Target, a CGCGG family rSAM-modified RiPP protein from Bacilli: MGNWSANLETEEYAADRNLILNDSVEAILETNPGNFVNLAVSEAHGNPDAYLVPFLEERFGTSIRIQFIDQCGCGGYVYRVFRQSAAM

Starting antibody Fv: VH: QVQLVQSGAEVKKPGASVKVSCKASGYTFDLPQANWVRQAPGQGLEWMGEIYPNTGNAYYDEKFQGRVTMTRDTSISTAYMELSRLRSDDTAVYYCARYNLRKSNTLEYWGQGTTVTVSS VL: DIQMTQSPSFLSASVGDRVTITCRASQSIYKYLAWYQQKPEKAPKRLIYKASTLDSGVPSRFSGSGSGTEFTLTISSLQPEDFATYYCQQYYPFEWTFGQGTKLEIK

A model of the two together, with the target as the first chain:
């Protein structure tokens, strides 16, 4: 996929933080090198900086770059994850 | 092409330690986590643990906690698994396995296996 | 700790048969299941990941299905080179567990 967004804010994600982790990995894997995916994550498990960002950085290393974009008025968080073309 | 090449067969006595290496080649990017999986003669596959080369963090199956140490040397693209206080039931083929960051988060690439024989 | 149970443990079949192997997880693993083929004295080879995604170079007679706790591997028309041991493996997300294996022999 080119540039896109994954909605990880639905009720199934609020019930299972591990699903956020696995589906974030899959969203990144579905993103073409040189493109990005925006991960939209609710505050149901606290600030994703504490659990999601470290998890993704450990798994992908320098093949990705993560940028916090926004916290929407609804309490959700948006992270833009760039897939590096040179690392692949 | 990606290849995982493991160190050669080992024969050990009970109580000794063994250290198996797994060198990756054909990668032009950060290496994904290395997994270690063993298989006793006539038995199934048993996951032992994983190491992430970017952090050096290792995570072990509870069965091996306290006896296994996984390390890596990123400068030579090599992962290591060391198993201590060997017993005869540690006799097995030990595989390293890694995934392809472009396709999946599961084991696509496997080493040839390292036979470890523990006998008195 | 997620346990993976395969059935059957042993299967005897003829060339051309349709073969089905089942894997059950002790709790939901969603779609995060892989299937491996292992021939004697060789490393396992991944056939399928994400429950149903066929690896490149794997013959189309292999297919996978299922989600949650129940998964199947199907070989639609068994070939002589398909005699091997088959393993399922969960990868959701932190501790990876294999099924005990299914040994497939030619009749």
């Amino acid at each position: 996929m080119g540039n896109w967004s994954a909605n990880l804010e639905t009720e199934e994600y609020a019930a299972d933080r591990n699903l956020i982790l696995n589906d974030s990995v899959e969203a990144i894997l579905e993103t073409n090198p040189g493109n990005f995916v925006n991960l939209a994550v609710s505050e149901a498990h606290g600030n994703p900086d504490a659990y999601l960002v470290p998890f993704l950085e450990e798994r992908f290393g320098t093949s990705i770059r993560i940028q916090f974009i926004d916290q929407c008025g609804c309490g959700g968080y948006v992270y833009r994850v760039f897939r590096q073309s040179a690392a692949m | 092409q990606v290849q995982l090449v493991q160190s050669g067969a080992e024969v050990k006595k009970p109580g000794a330690s063994v250290k198996v290496s797994c060198k990756a080649s054909g990668y032009t990017f950060d290496l994904p986590q290395a997994n270690w999986v063993r298989q006793a003669p006539g038995q199934g596959l048993e996951w032992m643990g994983e190491i992430y080369p970017n952090t050096g963090n290792a995570y072990y199956d509870e069965k091996f906690q306290g006896r296994v140490t996984m390390t890596r040397d990123t400068s030579i693209s090599t992962a290591y698994m060391e198993l201590s206080r060997l017993r005869s039931d540690d006799t097995a083929v030990y595989y390293c396995a890694r995934y392809n960051l472009r396709k999946s988060n599961t084991l696509e690439y496997w080493g040839q296996g390292t036979t470890v024989t523990v006998s008195s | 700790d997620i346990q993976m149970t395969q059935s059957p443990s042993f299967l005897s079949a003829s060339v051309g048969d349709r073969v089905t192997i089942t894997c059950r997880a002790s709790q939901s693993i969603y779609k995060y299941l892989a299937w491996y083929q292992q021939k004697p004295e060789k490393a396992p080879k991944r056939l399928i990941y994400k429950a149903s995604t066929l690896d490149s170079g794997v013959p189309s007679r292999f297919s996978g299905s299922g989600s949650g706790t129940e998964f199947t591997l199907t070989i639609s028309s068994l070939q002589p080179e398909d005699f091997a041991t088959y393993y399922c493996q969960q990868y959701y997300p932190f501790e990876w567990t294999f099924g005990q294996g299914t040994k497939l022999e030619i009749k």

The site centered on two helical stretches of the target. The light chain (LC) lay mainly along Asn18 to Glu26, while the heavy chain (HC) met Glu57 to Phe60 and the following loop, with CDR-H3 reaching Val25 and the strand residue Arg83. Antibody residues carry HC or LC throughout, unprefixed residues are the target's, and numbering is sequential along each chain.

All structures and binding outcomes here were computed, not measured. Each mutant was built on the current lead, the best design up to that point, and compared with it.

## Mutant 1: HC N54K

HC N54K appeared to impair predicted binding. In CDR-H2, the asparagine had hydrogen-bonded to the backbone of Glu57 and Glu58. Lysine lay against Gly61 instead, and HC Tyr59 lost its packing with Glu58, suggesting that a long, charged side chain fitted this helix end poorly.

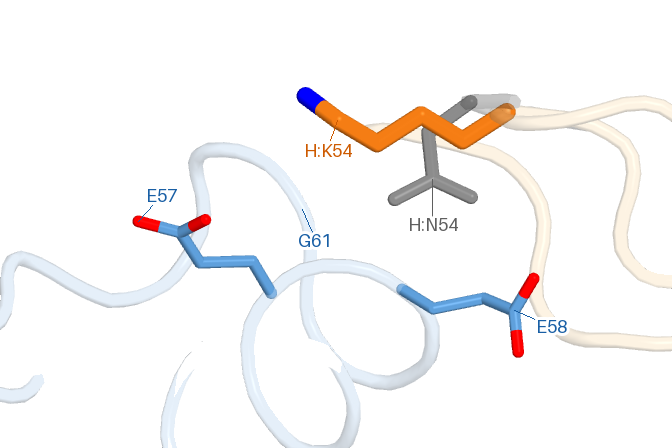
HC N54K beside Glu57, Glu58 and Gly61, with the old side chain gray, the new one orange and target residues blue. Dashes in these pictures mark polar contacts in a single prediction; a bond that most other predictions lack is treated as absent in the text.

## Mutant 2: LC Y91F

In silico, the affinity of LC Y91F declined relative to the current lead. This CDR-L3 residue had bonded to Asn22 through its backbone, whereas phenylalanine only grazed it. The missing hydroxyl had not made that bond, so any role it played was probably indirect.

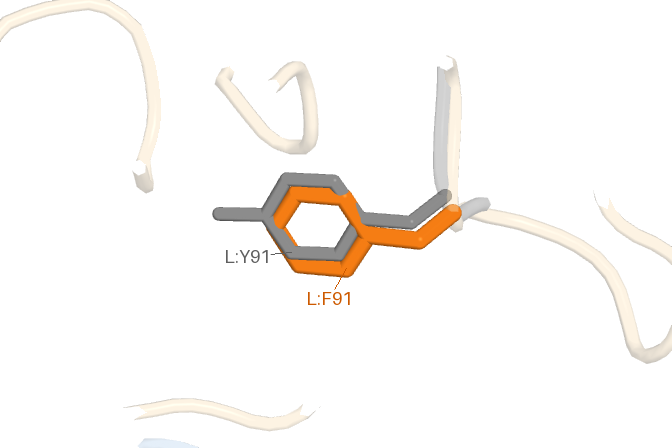
LC Y91F, with no target residue near enough to draw.

## Mutant 3: HC N57W

In the model, HC N57W rendered the antibody far less sticky toward the target. The CDR-H2 asparagine had hydrogen-bonded to Glu58, and the tryptophan could not be placed reliably. A bulky ring plausibly suited this polar spot badly.

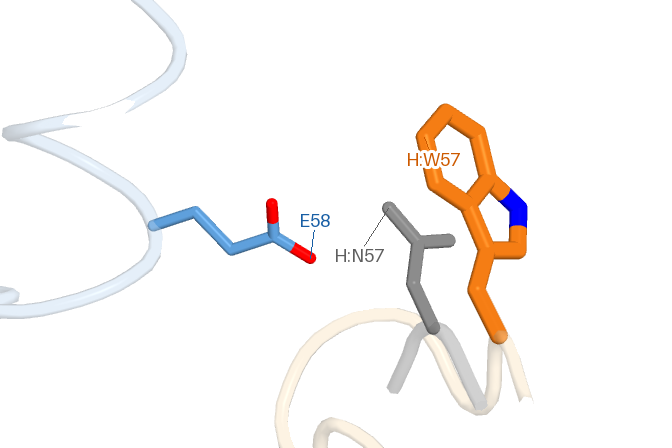
HC N57W beside Glu58.

## Mutant 4: HC N105I

For predicted binding, HC N105I was neither a gain nor a loss, and it was not kept. Both side chains rested against Val25, so this CDR-H3 contact seemed indifferent to added hydrophobicity.

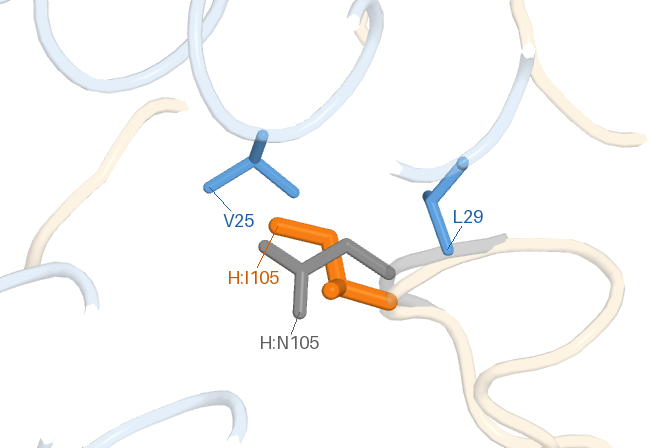
HC N105I with Val25 and Leu29.

## Mutant 5: HC S104K

Once HC S104K was introduced, the antibody became a much weaker predicted binder. The CDR-H3 serine had only brushed Leu29, and the mutant gave no dependable pose. Crowding or repulsion from nearby Arg83 could have been responsible, though neither was established.

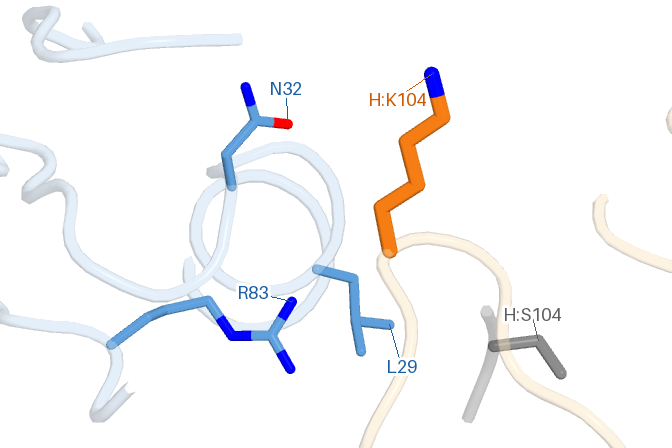
HC S104K laid onto the earlier design's pose, with Leu29, Asn32 and Arg83.

## Mutant 6: HC S104I

HC S104I appeared to weaken modeled binding. Isoleucine skimmed Leu29 just as serine had, so the contacts did not explain the drop. Taken with the lysine result, it suggested a preference for a small residue here.

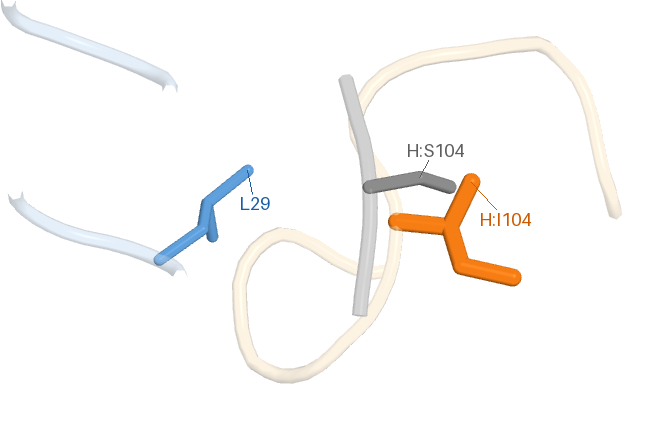
HC S104I next to Leu29.

## Mutant 7: LC Y92V

The computed affinity of LC Y92V fell far below that of the current lead. The tyrosine had spread across Asn18, Leu19 and Asn22, hydrogen-bonding to Asp16 and the Leu19 backbone. Valine retained only the Asn18 packing, presumably lacking both the reach and the polar tip. Nearby, LC Pro93 gained contact with Phe55, and LC Phe94 left Leu21.

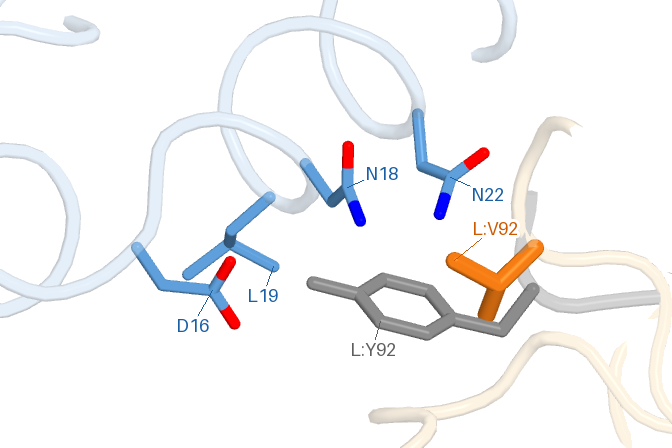
LC Y92V with Asp16, Asn18, Leu19 and Asn22.

## Mutant 8: HC R102L

HC R102L made the antibody stickier in the model and was carried forward. The CDR-H3 arginine had leaned on Met88, while leucine made only glancing contact with Arg83. Removing a positive charge near Arg83 was a plausible benefit. HC Phe29 also met Ser63, but that had happened in weaker mutants too.

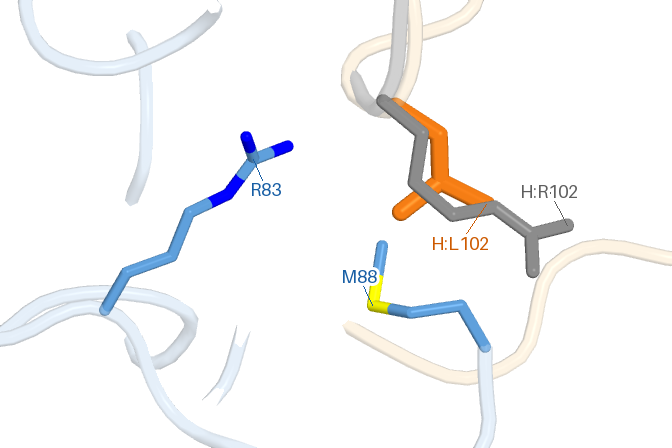
HC R102L with Arg83 and Met88.

## Mutant 9: HC N57K

In terms of predicted binding, HC N57K was a step backward from the current lead. Lysine might have paired with Glu58, yet it hardly reached it. The asparagine's hydrogen bond disappeared, as did HC Thr55's bond and packing with Glu58. As with tryptophan, a larger residue seemed a poor substitute for a short, well-placed donor.

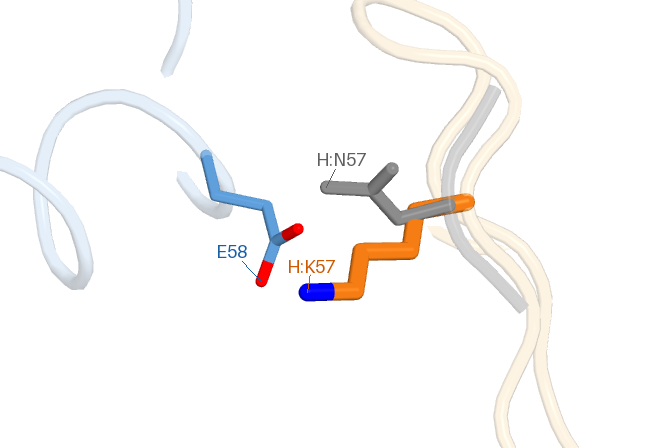
HC N57K beside Glu58.

## Mutant 10: HC N54G

With HC N54G, the antibody was predicted to bind neither more tightly nor more weakly, and the asparagine stayed. Glycine gave up the bonds to the Glu57 and Glu58 backbone and made no lasting contact. Those bonds therefore looked dispensable, and the earlier lysine penalty more likely reflected bulk or charge.

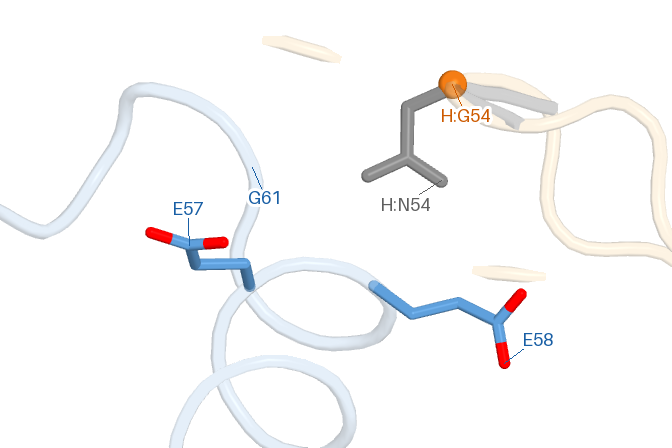
HC N54G with Glu57, Glu58 and Gly61.

## Mutant 11: HC N105T

HC N105T appeared to have no effect on computed binding and was set aside. In the current lead, the asparagine sat against Val25 and Leu29, which threonine only brushed. LC Phe94 picked up Asn18, while LC Tyr91 lost its backbone bond to Asn22. The position again seemed tolerant.

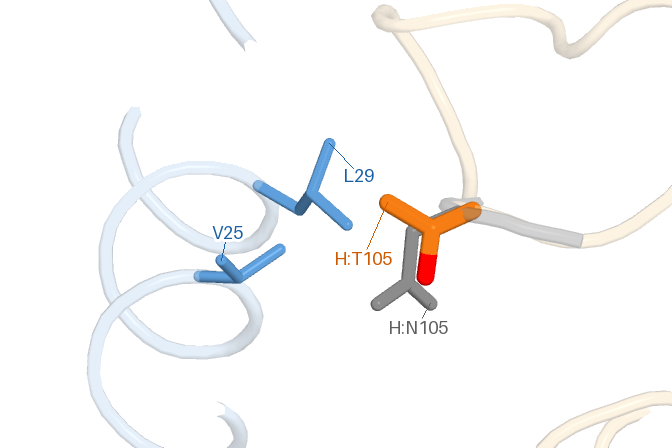
HC N105T near Val25 and Leu29.

## Mutant 12: HC L102E

In silico, the affinity of HC L102E was on par with the current lead, so leucine remained. Its faint contact with Arg83 became a hydrogen bond from the glutamate's backbone, not a salt bridge, and LC Tyr91 lost its bond to Asn22. Since neutral and acidic residues did similarly, the earlier gain probably came from removing arginine.

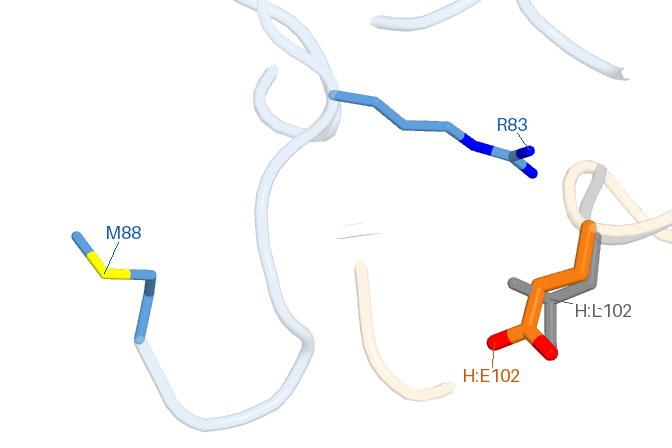
HC L102E with Arg83 and Met88.

## Mutant 13: LC P93S

LC P93S rendered the modeled antibody stickier and joined HC R102L in the current lead. Serine touched Asn18 less than proline had, but the neighboring LC Tyr92 gained a backbone hydrogen bond to it. Releasing proline's constraint may have let CDR-L3 settle better. The gain came even though LC Tyr91 lost its Asn22 bond and LC Phe94 lost its packing with Leu21 and Phe55.

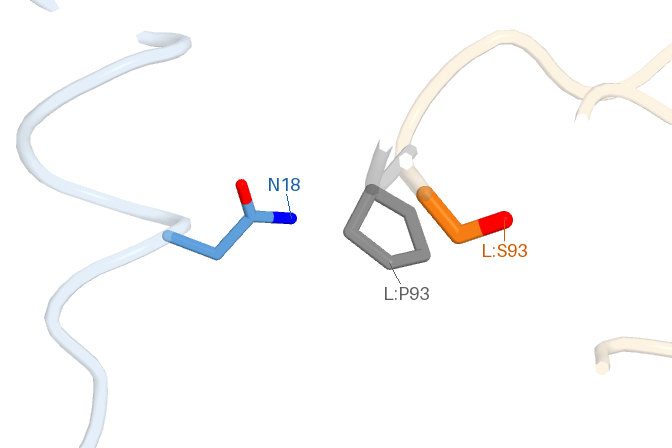
LC P93S beside Asn18.

## Mutant 14: HC D30E

For expected binding, HC D30E was neither an advance nor a setback, and it was not retained. Both acids in this CDR-H1 position hydrogen-bonded to the side chain and backbone of Thr62, which may explain the tie. Packing shifted from Thr62 to Gly61, and HC Phe29 came away from Gln84 and Ser85.

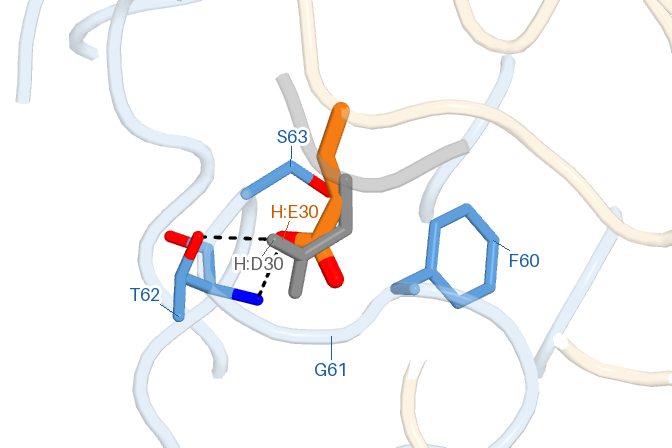
HC D30E with Phe60, Gly61, Thr62 and Ser63.

## Mutant 15: HC Y52F

Once HC Y52F was introduced, predicted binding became neither tighter nor weaker, so tyrosine stayed. Phenylalanine still lay against Glu58 and Arg59 but lacked the hydrogen bond to Arg59, suggesting that the ring mattered more than the hydroxyl. Elsewhere, LC Phe94 regained Phe55, and HC Asn54 stopped packing against Glu58.

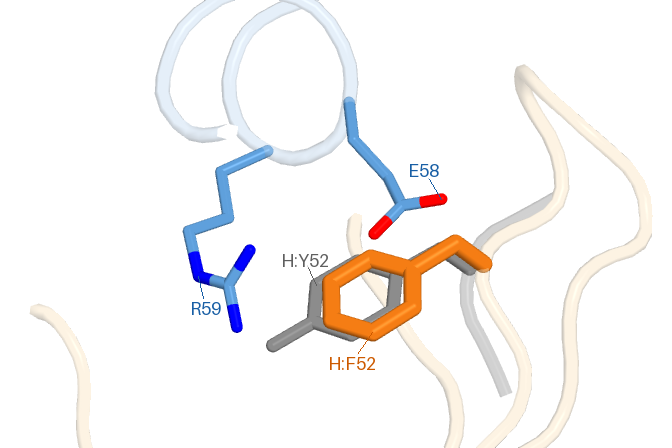
HC Y52F with Glu58 and Arg59.

## Mutant 16: HC P53F

HC P53F appeared to improve predicted binding and was kept. Neither proline nor phenylalanine made a consistent target contact, so the effect was presumably indirect, perhaps through the shape of CDR-H2. HC Leu101 gained packing with Leu29, HC Leu102 made a backbone bond to Arg83, and LC Phe94 returned to Leu21. Meanwhile, HC Phe29 left Gln84 and Ser85, and HC Asp30 lost its bond to the Thr62 backbone.

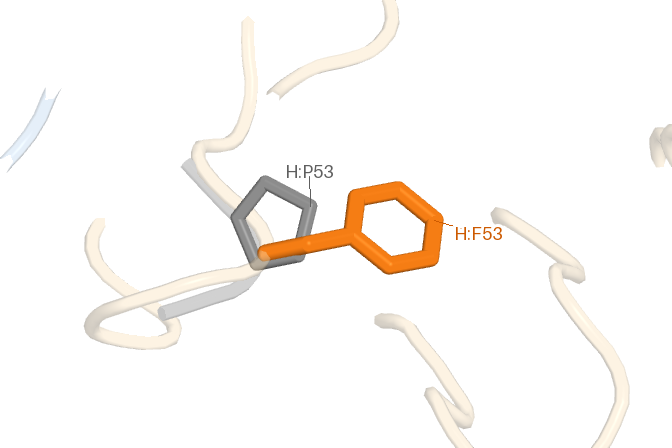
HC P53F, with no target residue near enough to draw.

## The best design and what the target favored

The best design carried the replacements HC R102L, LC P93S and HC P53F. Its predicted binding was far better than the starting antibody's, and its interface was modeled with confidence.

Final sequences: VH: QVQLVQSGAEVKKPGASVKVSCKASGYTFDLPQANWVRQAPGQGLEWMGEIYFNTGNAYYDEKFQGRVTMTRDTSISTAYMELSRLRSDDTAVYYCARYNLLKSNTLEYWGQGTTVTVSS VL: DIQMTQSPSFLSASVGDRVTITCRASQSIYKYLAWYQQKPEKAPKRLIYKASTLDSGVPSRFSGSGSGTEFTLTISSLQPEDFATYYCQQYYSFEWTFGQGTKLEIK

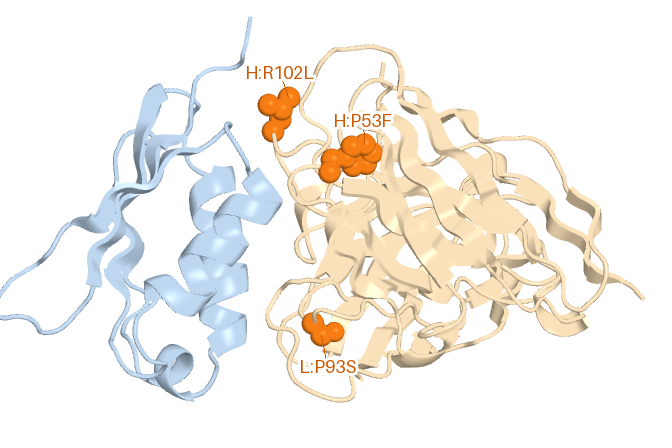
The whole final complex, with the target pale blue, the antibody pale orange and side chains that differ from the start as orange spheres.

Along the Asn18 helix, the predictions favored a large aromatic residue with a polar tip at LC 92, and tyrosine over phenylalanine at LC 91. LC Tyr32 bonded to Asn22 and Asp23, LC Lys50 paired with Glu26, and the hydrophobic LC Phe94 and HC Leu101 bridged the two helical stretches, although none of these was varied.

Around Glu58, they favored neutral hydrogen-bond donors, notably HC Asn57 alongside the untested HC Thr55 and HC Tyr59, with either tyrosine or phenylalanine at HC 52. Serine at LC 93 and phenylalanine at HC 53 were preferred to proline despite making little or no direct contact, while HC 30 and HC 105 tolerated the replacements tried.

The predictions argued against arginine at HC 102, larger residues at HC 57 or HC 104, and lysine at HC 54. Although the site was rich in acidic residues, every lysine introduced lowered predicted binding, so local fit seemed to count for more than overall charge.